Side-chain changes in a minibinder against GroES

The target was the bacterial co-chaperonin GroES.

Target sequence: MFEKIKPLYDRVLVKRIEMDNQTPGGIIIPDAAKDKAQTGQVIAIGGGRVLSDGKVAPLQVKVGDLVYFGKYAGTEAGDDYIIIPESELLGTIQK

Starting minibinder: SLEAIKVLRKMSKDYFKDVSAIIKDPELQELKKMLSSMANEIDKVPNDKLEQWLTKQIKRVSRKNKKKDALFEQVIKDLKEMLEQYRELRQ

In silico complex, binder last:
């Protein structure tokens, strides 16, 4: 249900992922980051930032990317889905 | 469901606020005012009237887009996307 939401503007739909202490490729997430940040997979992205001349600046993240973000970033959309402005993403995680 | 409608309503409101805020061009001030008005009105629209309300907003913006302005066209496109999402929730 919530996975079908199509975000707008600079928003990104993310499915929260509970980390098992390991990531593929050997990247270890520090315990401090687990208390202050969350990880998720990008399910859908908005059409981009609308500029004053009507052009659209595309988002840098892509569907399927693994991202991390602050514990309180974005808006809960139910069932571990979160809608987050791209600017509130802290970074991407390479698999 | 009621939770999905709540999420879509917040997304729409945030869209109206964010796009309204970027408009600085004096020739686009009518579009800015329409978006600001939509942001203030949407919370007062009952769930069963959201589709009708949004259809009205698309018509209003379209009528004012006499010059086929690129920002007007993008807003109309985004409003239509919102409408499709609300329709999918009605079943």
């Amino acid at each position: 249900m919530f996975e079908k939401i199509k975000p707008l503007y600079d928003r990104v739909l993310v499915k929260r992922i509970e980390m098992d202490n390991q990531t593929p490729g050997g990247i270890i997430i520090p315990d401090a980051a687990k208390d202050k940040a969350q990880t998720g997979q990008v399910i859908a992205i908005g059409g981009g930032r609308v500029l004053s001349d009507g052009k659209v600046a595309p988002l840098q993240v892509k569907v399927g990317d693994l991202v991390y973000f602050g514990k309180y970033a974005g808006t809960e959309a139910g069932d571990d889905y979160i809608i987050i402005p791209e600017s509130e993403l802290l970074g991407t995680i390479q698999k | 469901s009621l939770e999905a409608i709540k999420v879509l309503r917040k997304m729409s409101k945030d869209y109206f606020k964010d796009v309204s805020a970027i408009i600085k061009d004096p020739e686009l001030q009518e579009l800015k005012k329409m978006l600001s008005s939509m942001a203030n009105e949407i919370d007062k629209v009952p769930n069963d009237k959201l589709e009708q309300w949004l259809t009205k907003q698309i018509k209003r913006v379209s009528r004012k887009n006499k010059k086929k302005d690129a920002l007007f066209e993008q807003v109309i496109k985004d409003l239509k996307e919102m409408l499709e999402q609300y329709r999918e929730l009605r079943q």

All structures and changes in binding described here were predicted by computation, not measured.

Design 1. When Val7→Ile + Leu71→Glu was introduced, the predicted complex was far weaker than that of the parent, the best design so far. Binder Val7, in helix 1, had rested against target Ile5 and Ala77, and binder Leu71, in helix 4, against target Gly54. The variant could not be placed reliably on the target, so neither change could be singled out. The starting design remained the parent.

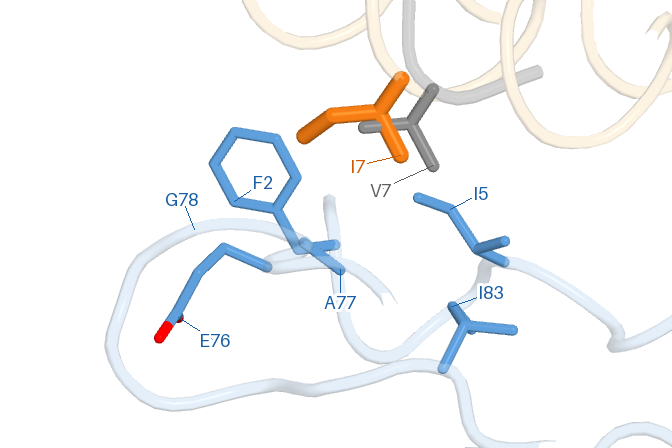
Val7→Ile near target Phe2, Ile5, Ala77 and Ile83, with the old side chain in gray, the new in orange and target residues in blue. Dashes in these pictures mark polar contacts in a single prediction; only those that persist from model to model count as bonds in the text.

Design 2. For the binder in complex with GroES, Ala4→Ile + Ile22→Val was predicted to enhance affinity. In helix 1, Ala4 had only grazed target Met1 and Phe2, whereas the larger Ile lay against both and reached target Ile5, plausibly burying more nonpolar surface. Val22 kept target Val50 but gave up Leu51. Target Ile5 also gained binder Leu89 and lost binder Val7. Both changes were carried forward, their separate contributions unknown.

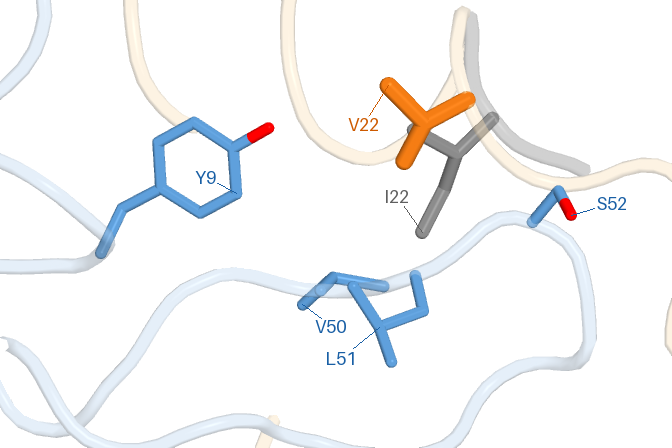
Ile22→Val beside target Tyr9, Val50, Leu51 and Ser52.

Design 3. After Tyr15→Phe + Val22→Met, the modelled binder held the target more loosely than the parent did. Phe15, in helix 1, retained the tyrosine's contacts with target Leu8 and Tyr9. Met22 exchanged valine's steady contact with target Val50 for glancing ones with Val50, Leu51 and Ser52, suggesting that the long, flexible chain fitted poorly. Binder Asp18 gained a hydrogen bond to target Tyr9, but binder Ile4 and Leu89 left target Ile5. Design 2 remained the parent.

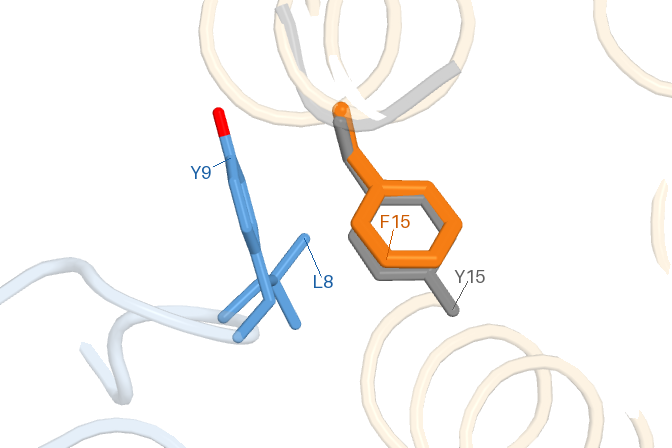
Tyr15→Phe beside target Leu8 and Tyr9.

Design 4. The Val7→Ile + Gln85→Leu variant was set against the parent, and its computed binding was far inferior. Ile7 met target Ala77 just as valine had. Gln85, in helix 4, had lain along target Lys6 and hydrogen-bonded to its backbone; Leu, lacking an amide, merely brushed target Lys4 and Lys6. The missing bond was a likely cost, and binder Leu89 also lost target Ile5. Neither change was kept.

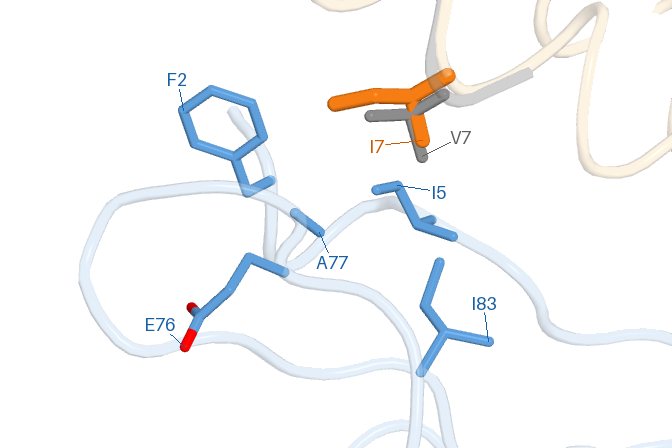
Val7→Ile amid target Phe2, Ile5, Ala77 and Ile83.

Design 5. The predicted consequence of Lys24→Leu + Asp78→Met was weakened binding. Binder loop residue 24 kept its contact and its backbone-to-backbone hydrogen bond with target Ser52, a bond that needs no particular side chain. Met78, in helix 4, touched target Leu8 as Asp had. The contacts did not explain the loss, and the parent stood.

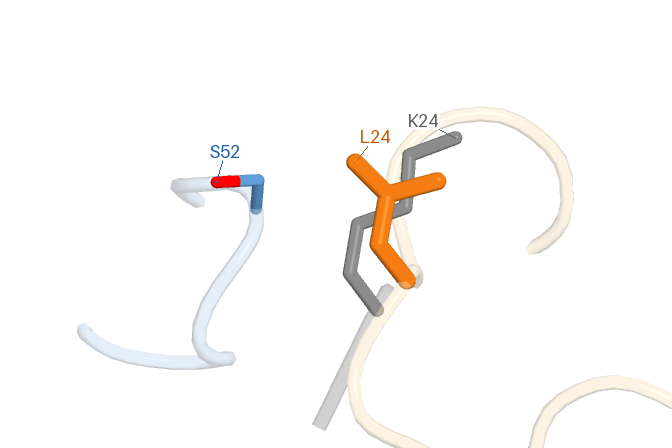
Lys24→Leu next to target Ser52.

Design 6. When Asp18→Glu + Leu28→Asn was introduced, the modelled complex was tighter. Glu18, in helix 1, preserved the contact with target Tyr9 and the salt bridge to target Arg11, although it lay near the like-charged target Asp10. Its extra methylene may have eased the reach to the arginine. In the binder's loop, Asn28 skimmed target Ser52 where Leu had skimmed Asp53 and Gly54. Binder Glu81 also gained a salt bridge to target Lys6. This design became the parent, with neither change tested alone.

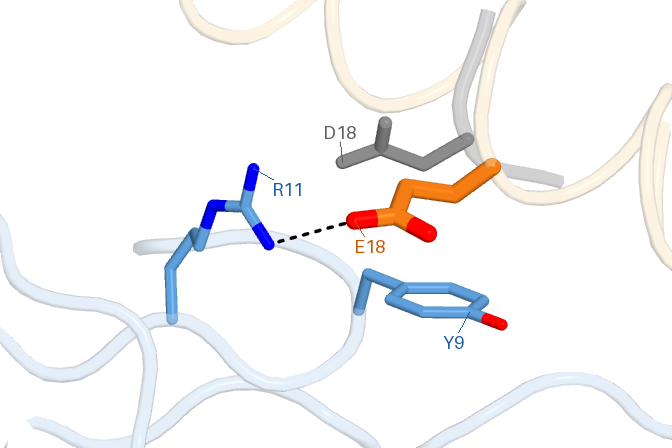
Asp18→Glu beside target Tyr9 and Arg11.

Design 7. In the complex with GroES, Asp25→Pro + Leu89→Phe was computed to be affinity-enhancing. Phe89, late in helix 4, kept leucine's contacts with target Lys4 and Ile5 and added Met1, as a broad aromatic ring might. Binder residue 25 had no lasting target contact in either form, though proline may have stiffened its loop. The gain came despite binder Met11 leaving target Leu8 and binder Glu81 losing its bridge to target Lys6. Both changes entered the new parent.

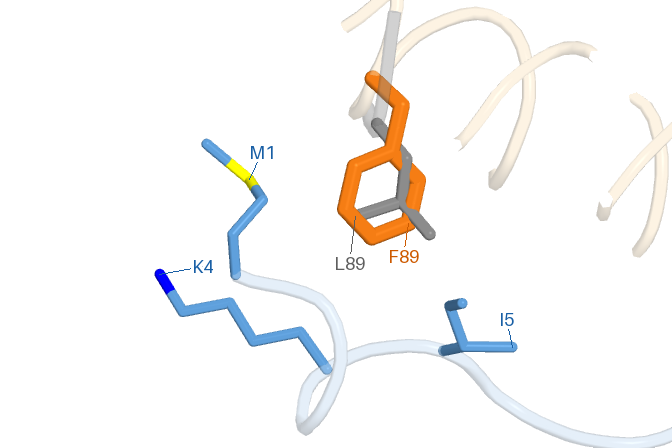
Leu89→Phe beside target Met1, Lys4 and Ile5.

Design 8. After Tyr15→Phe + Val22→Met, now made in design 7, the binder was predicted to hold on far more loosely than the parent. Phe15 again kept target Leu8 and Tyr9. Val22 had sat against target Leu51 and Ser52, but Met met Val50 instead, while binder Val19 lost that residue, possibly through crowding. Binder Phe89 also lost target Ile5. The pair was again discarded.

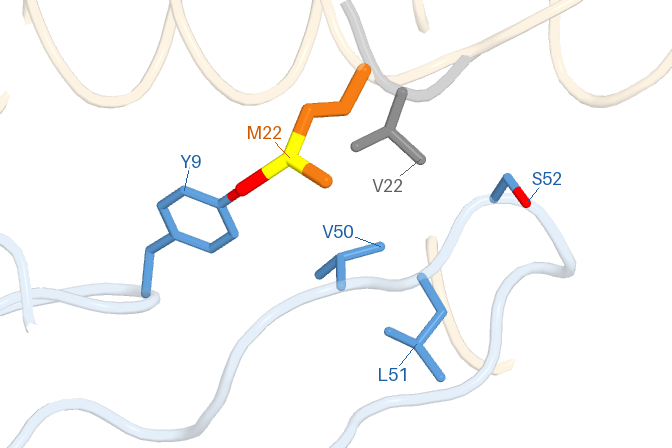
Val22→Met near target Tyr9, Val50, Leu51 and Ser52.

Design 9. Set against the parent, Tyr15→Phe + Arg90→Ala showed far inferior predicted binding. Residue 90, in helix 4, made no persistent target contact as Arg or Ala, and Phe15 kept its neighbors. Elsewhere, binder Glu18 lost its bridge to target Arg11, Gln74 left target Val50 and Phe89 left target Ile5. New contacts from binder Val22 and Leu71 to target Val50, and from Asp78 to target Leu8, evidently did not compensate. The parent was retained.

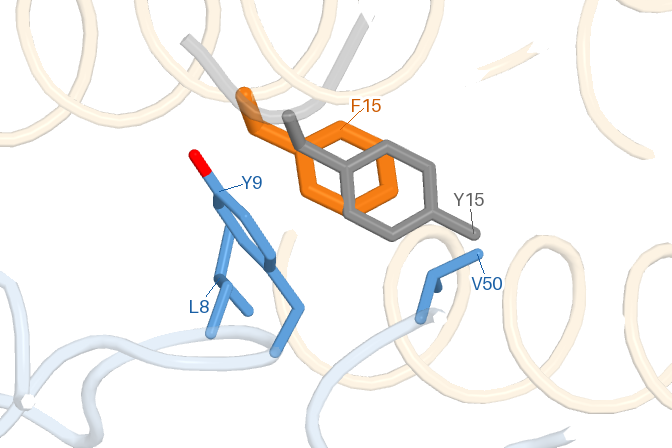
Tyr15→Phe near target Leu8, Tyr9 and Val50.

Design 10. Tyr15→Phe + Glu88→Val resulted in greatly weakened computed binding and was not kept. Val88, in helix 4, lost glutamate's faint contact with target Lys4. Phe15 still met target Leu8 and Tyr9, and binder Leu71 and Asp78 gained target Val50 and Leu8, respectively. However, binder Asp14 lost its bridge to target Arg11, and Gln74 left target Val50. Repeated losses with different partner changes suggested that the Tyr15 hydroxyl mattered, although its contacts did not show why.

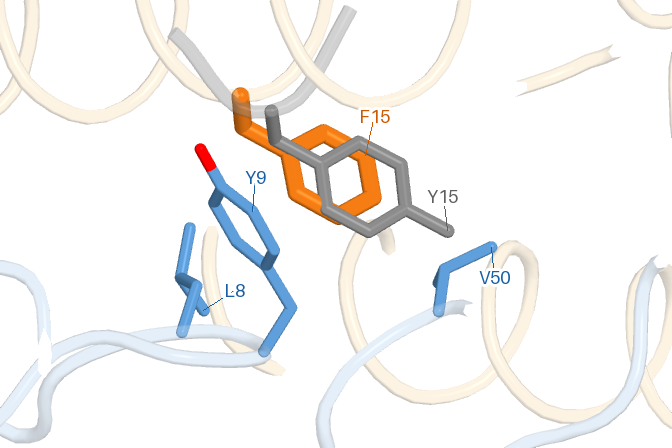
Tyr15→Phe with target Leu8, Tyr9 and Val50.

Design 11. When Val7→Ile + Asp78→Val was introduced, the predicted complex was about as tight as the parent's. Ile7 added target Phe2 and Ile5 to Ala77. Val78 settled against target Leu8, whereas Asp had only grazed target Val50, and binder Leu71 gained Val50. More nonpolar contact thus brought no clear benefit, and the parent stayed. Ile7 appeared tolerable here, pointing toward its partner changes in designs 1 and 4.

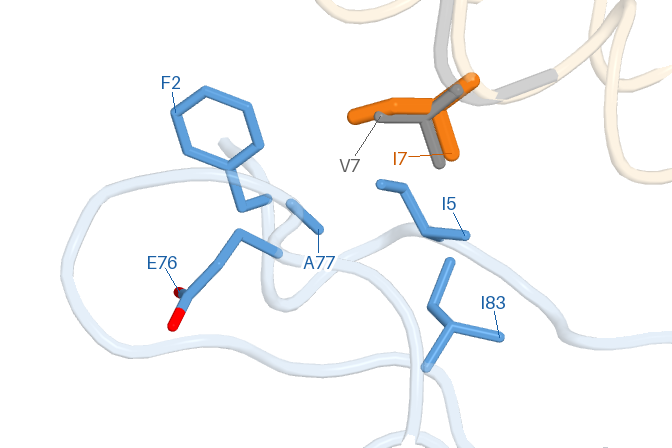
Val7→Ile among target Phe2, Ile5, Ala77 and Ile83.

Design 12. For the modelled complex, Leu71→His + Met82→Ile was affinity-reducing. Leu71 had lain against target Ser52 and Gly54; His added Asp53 and hydrogen-bonded to the backbone of target Leu51, Ser52 and Gly54. Such bonds replace bonds to water and may yield little. Ile82 kept target Leu8, though its β-branch may have suited helix 4 less well. Binder Met11 and Ala70 gained target Leu8 and Gly54, respectively, while Gln74 lost target Val50 and Phe89 lost target Ile5. Neither change was adopted.

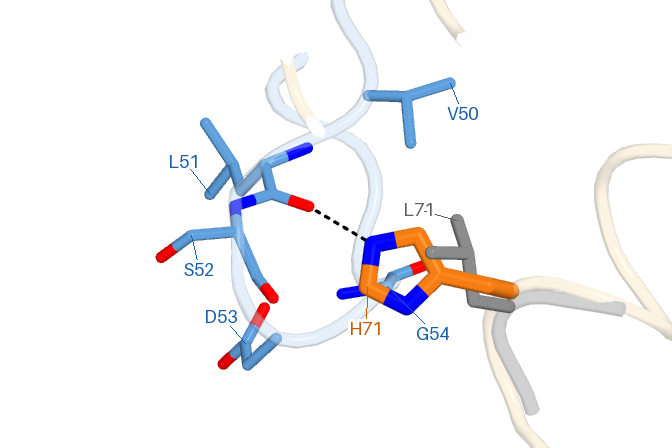
Leu71→His beside the target loop region from Val50 to Gly54.

Design 13. After Glu18→Asp + Val22→Leu, the binder was expected to grip the target more loosely than the parent did. Asp18 retained glutamate's contacts, including the bridge to target Arg11. Leu22 traded firm contact with target Leu51 and Ser52 for light contact with Tyr9, Val50 and Ser52. Binder Tyr15 lost target Leu8 and Val19 lost target Val50, consistent with a larger residue 22 disturbing its neighbors. The parent stood.

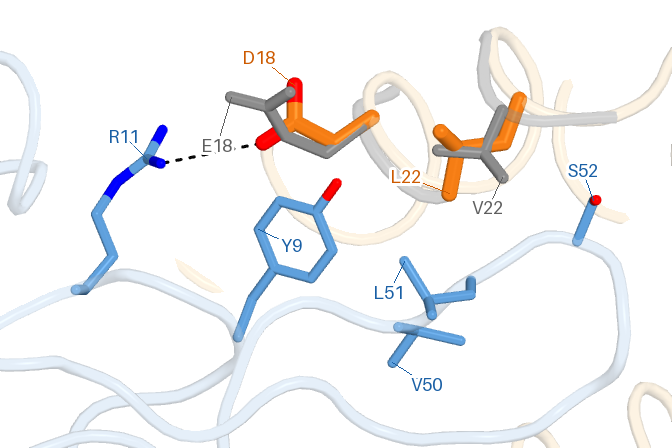
Glu18→Asp + Val22→Leu near target Tyr9, Arg11, Val50, Leu51 and Ser52.

Design 14. Compared with the parent, the Ile4→Phe + Glu18→Trp variant was far inferior in predicted binding. Phe4 touched target Met1 and Phe2, as Ile had. Trp18 lay against target Tyr9 and Arg11 but could not form the salt bridge, which probably outweighed any relief from repulsion by target Asp10. Binder Glu81 gained target Leu8, and Val19 lost target Val50. Both changes were dropped.

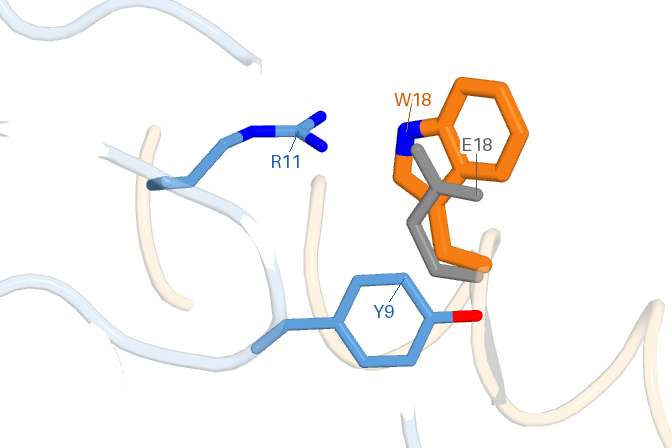
Glu18→Trp beside target Tyr9 and Arg11.

Design 15. The computed consequence of Val7→Leu + Gln74→Trp was much weaker binding. Leu7, like valine, met only target Ala77. Gln74, in helix 4, had spanned target Val50 and Val56; Trp kept Val56 but exchanged Val50 for Gly47. Binder Val22 and Leu71 took up target Val50, and Glu81 met target Lys6. The bulky indole may have forced a less favorable arrangement, though Leu7 could also have contributed. The parent was unchanged.

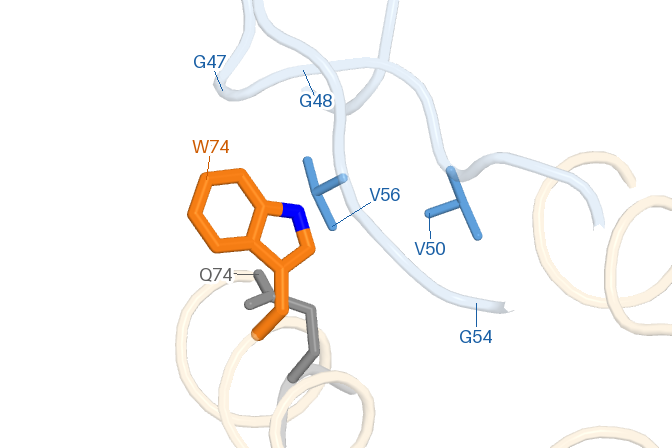
Gln74→Trp near target Gly47, Val50, Gly54 and Val56.

Design 16. When Glu18→Met + Gln85→Asp was introduced, the predicted complex was far weaker, and no dependable binding arrangement emerged. Neutral Met could not reproduce the salt bridge to target Arg11, and Asp, shorter than Gln and lacking its hydrogen-bond donor, was presumably a poor partner for the backbone of target Lys6. The variant was set aside.

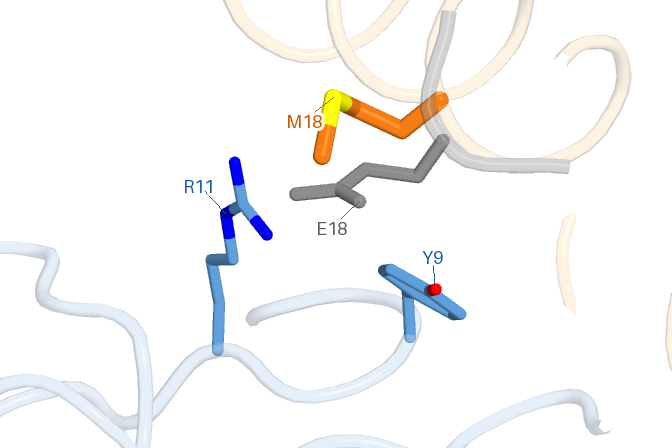
Glu18→Met near target Tyr9 and Arg11.

Design 17. For the binder on GroES, Val7→Phe + Glu18→Asp was predicted to reduce affinity greatly. Phe7 extended beyond target Ala77 to Ile5, Thr75 and Ile83, while Asp18 kept the same partners as Glu. The contacts alone did not explain the loss, but the ring may have been too large for a site that accepted Val and Ile. Neither change was kept.

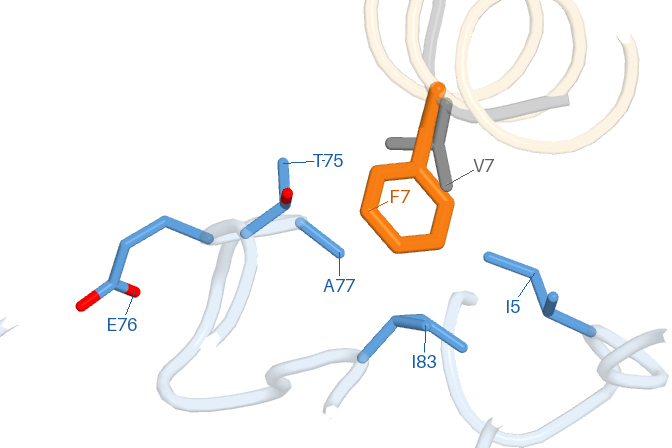
Val7→Phe among target Ile5, Thr75, Ala77 and Ile83.

Design 7 was the best overall, with a confidently modelled interface and far better predicted binding than the start. It carried Ala4→Ile + Asp18→Glu + Ile22→Val + Asp25→Pro + Leu28→Asn + Leu89→Phe.

Final sequence: SLEIIKVLRKMSKDYFKEVSAVIKPPENQELKKMLSSMANEIDKVPNDKLEQWLTKQIKRVSRKNKKKDALFEQVIKDLKEMLEQYREFRQ

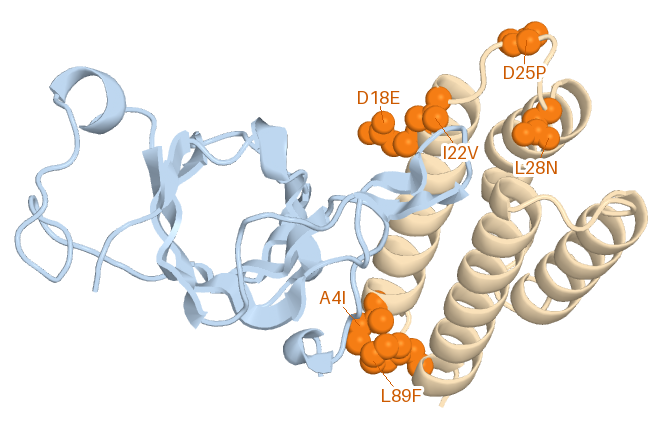
The final complex, with the target in pale blue, the binder in pale orange and side chains that differ from the start as orange spheres.

Taken together, the predictions favored nonpolar side chains from helices 1 and 4 over the target's N-terminal region: binder Ile4 and Phe89 around target Met1 to Ile5, Met11 on target Ile5, Pro7 and Ile83, Met82 on target Leu8, and Val or Ile at position 7 beside target Ala77. They also favored Tyr15 against target Leu8 and Tyr9, acids at binder positions 14 and 18 for target Arg11, preferably Glu at 18, and Gln85 for the backbone of target Lys6. Along target Val50 to Val56, the preferred binder residues were compact Val19 and Val22, with Leu71 and Gln74.

The predictions disfavored designs that removed the Tyr15 hydroxyl, the charge at 18 or the amide at 85, put Met or Leu at 22, placed large rings at 7 or 74, or put Glu or His at 71. Because changes always came in pairs, these preferences remained inferences. Added contacts alone did not signal better predicted binding; the target appeared to favor side chains that fitted while leaving its salt bridges and backbone hydrogen bond at Arg11 and Lys6 intact.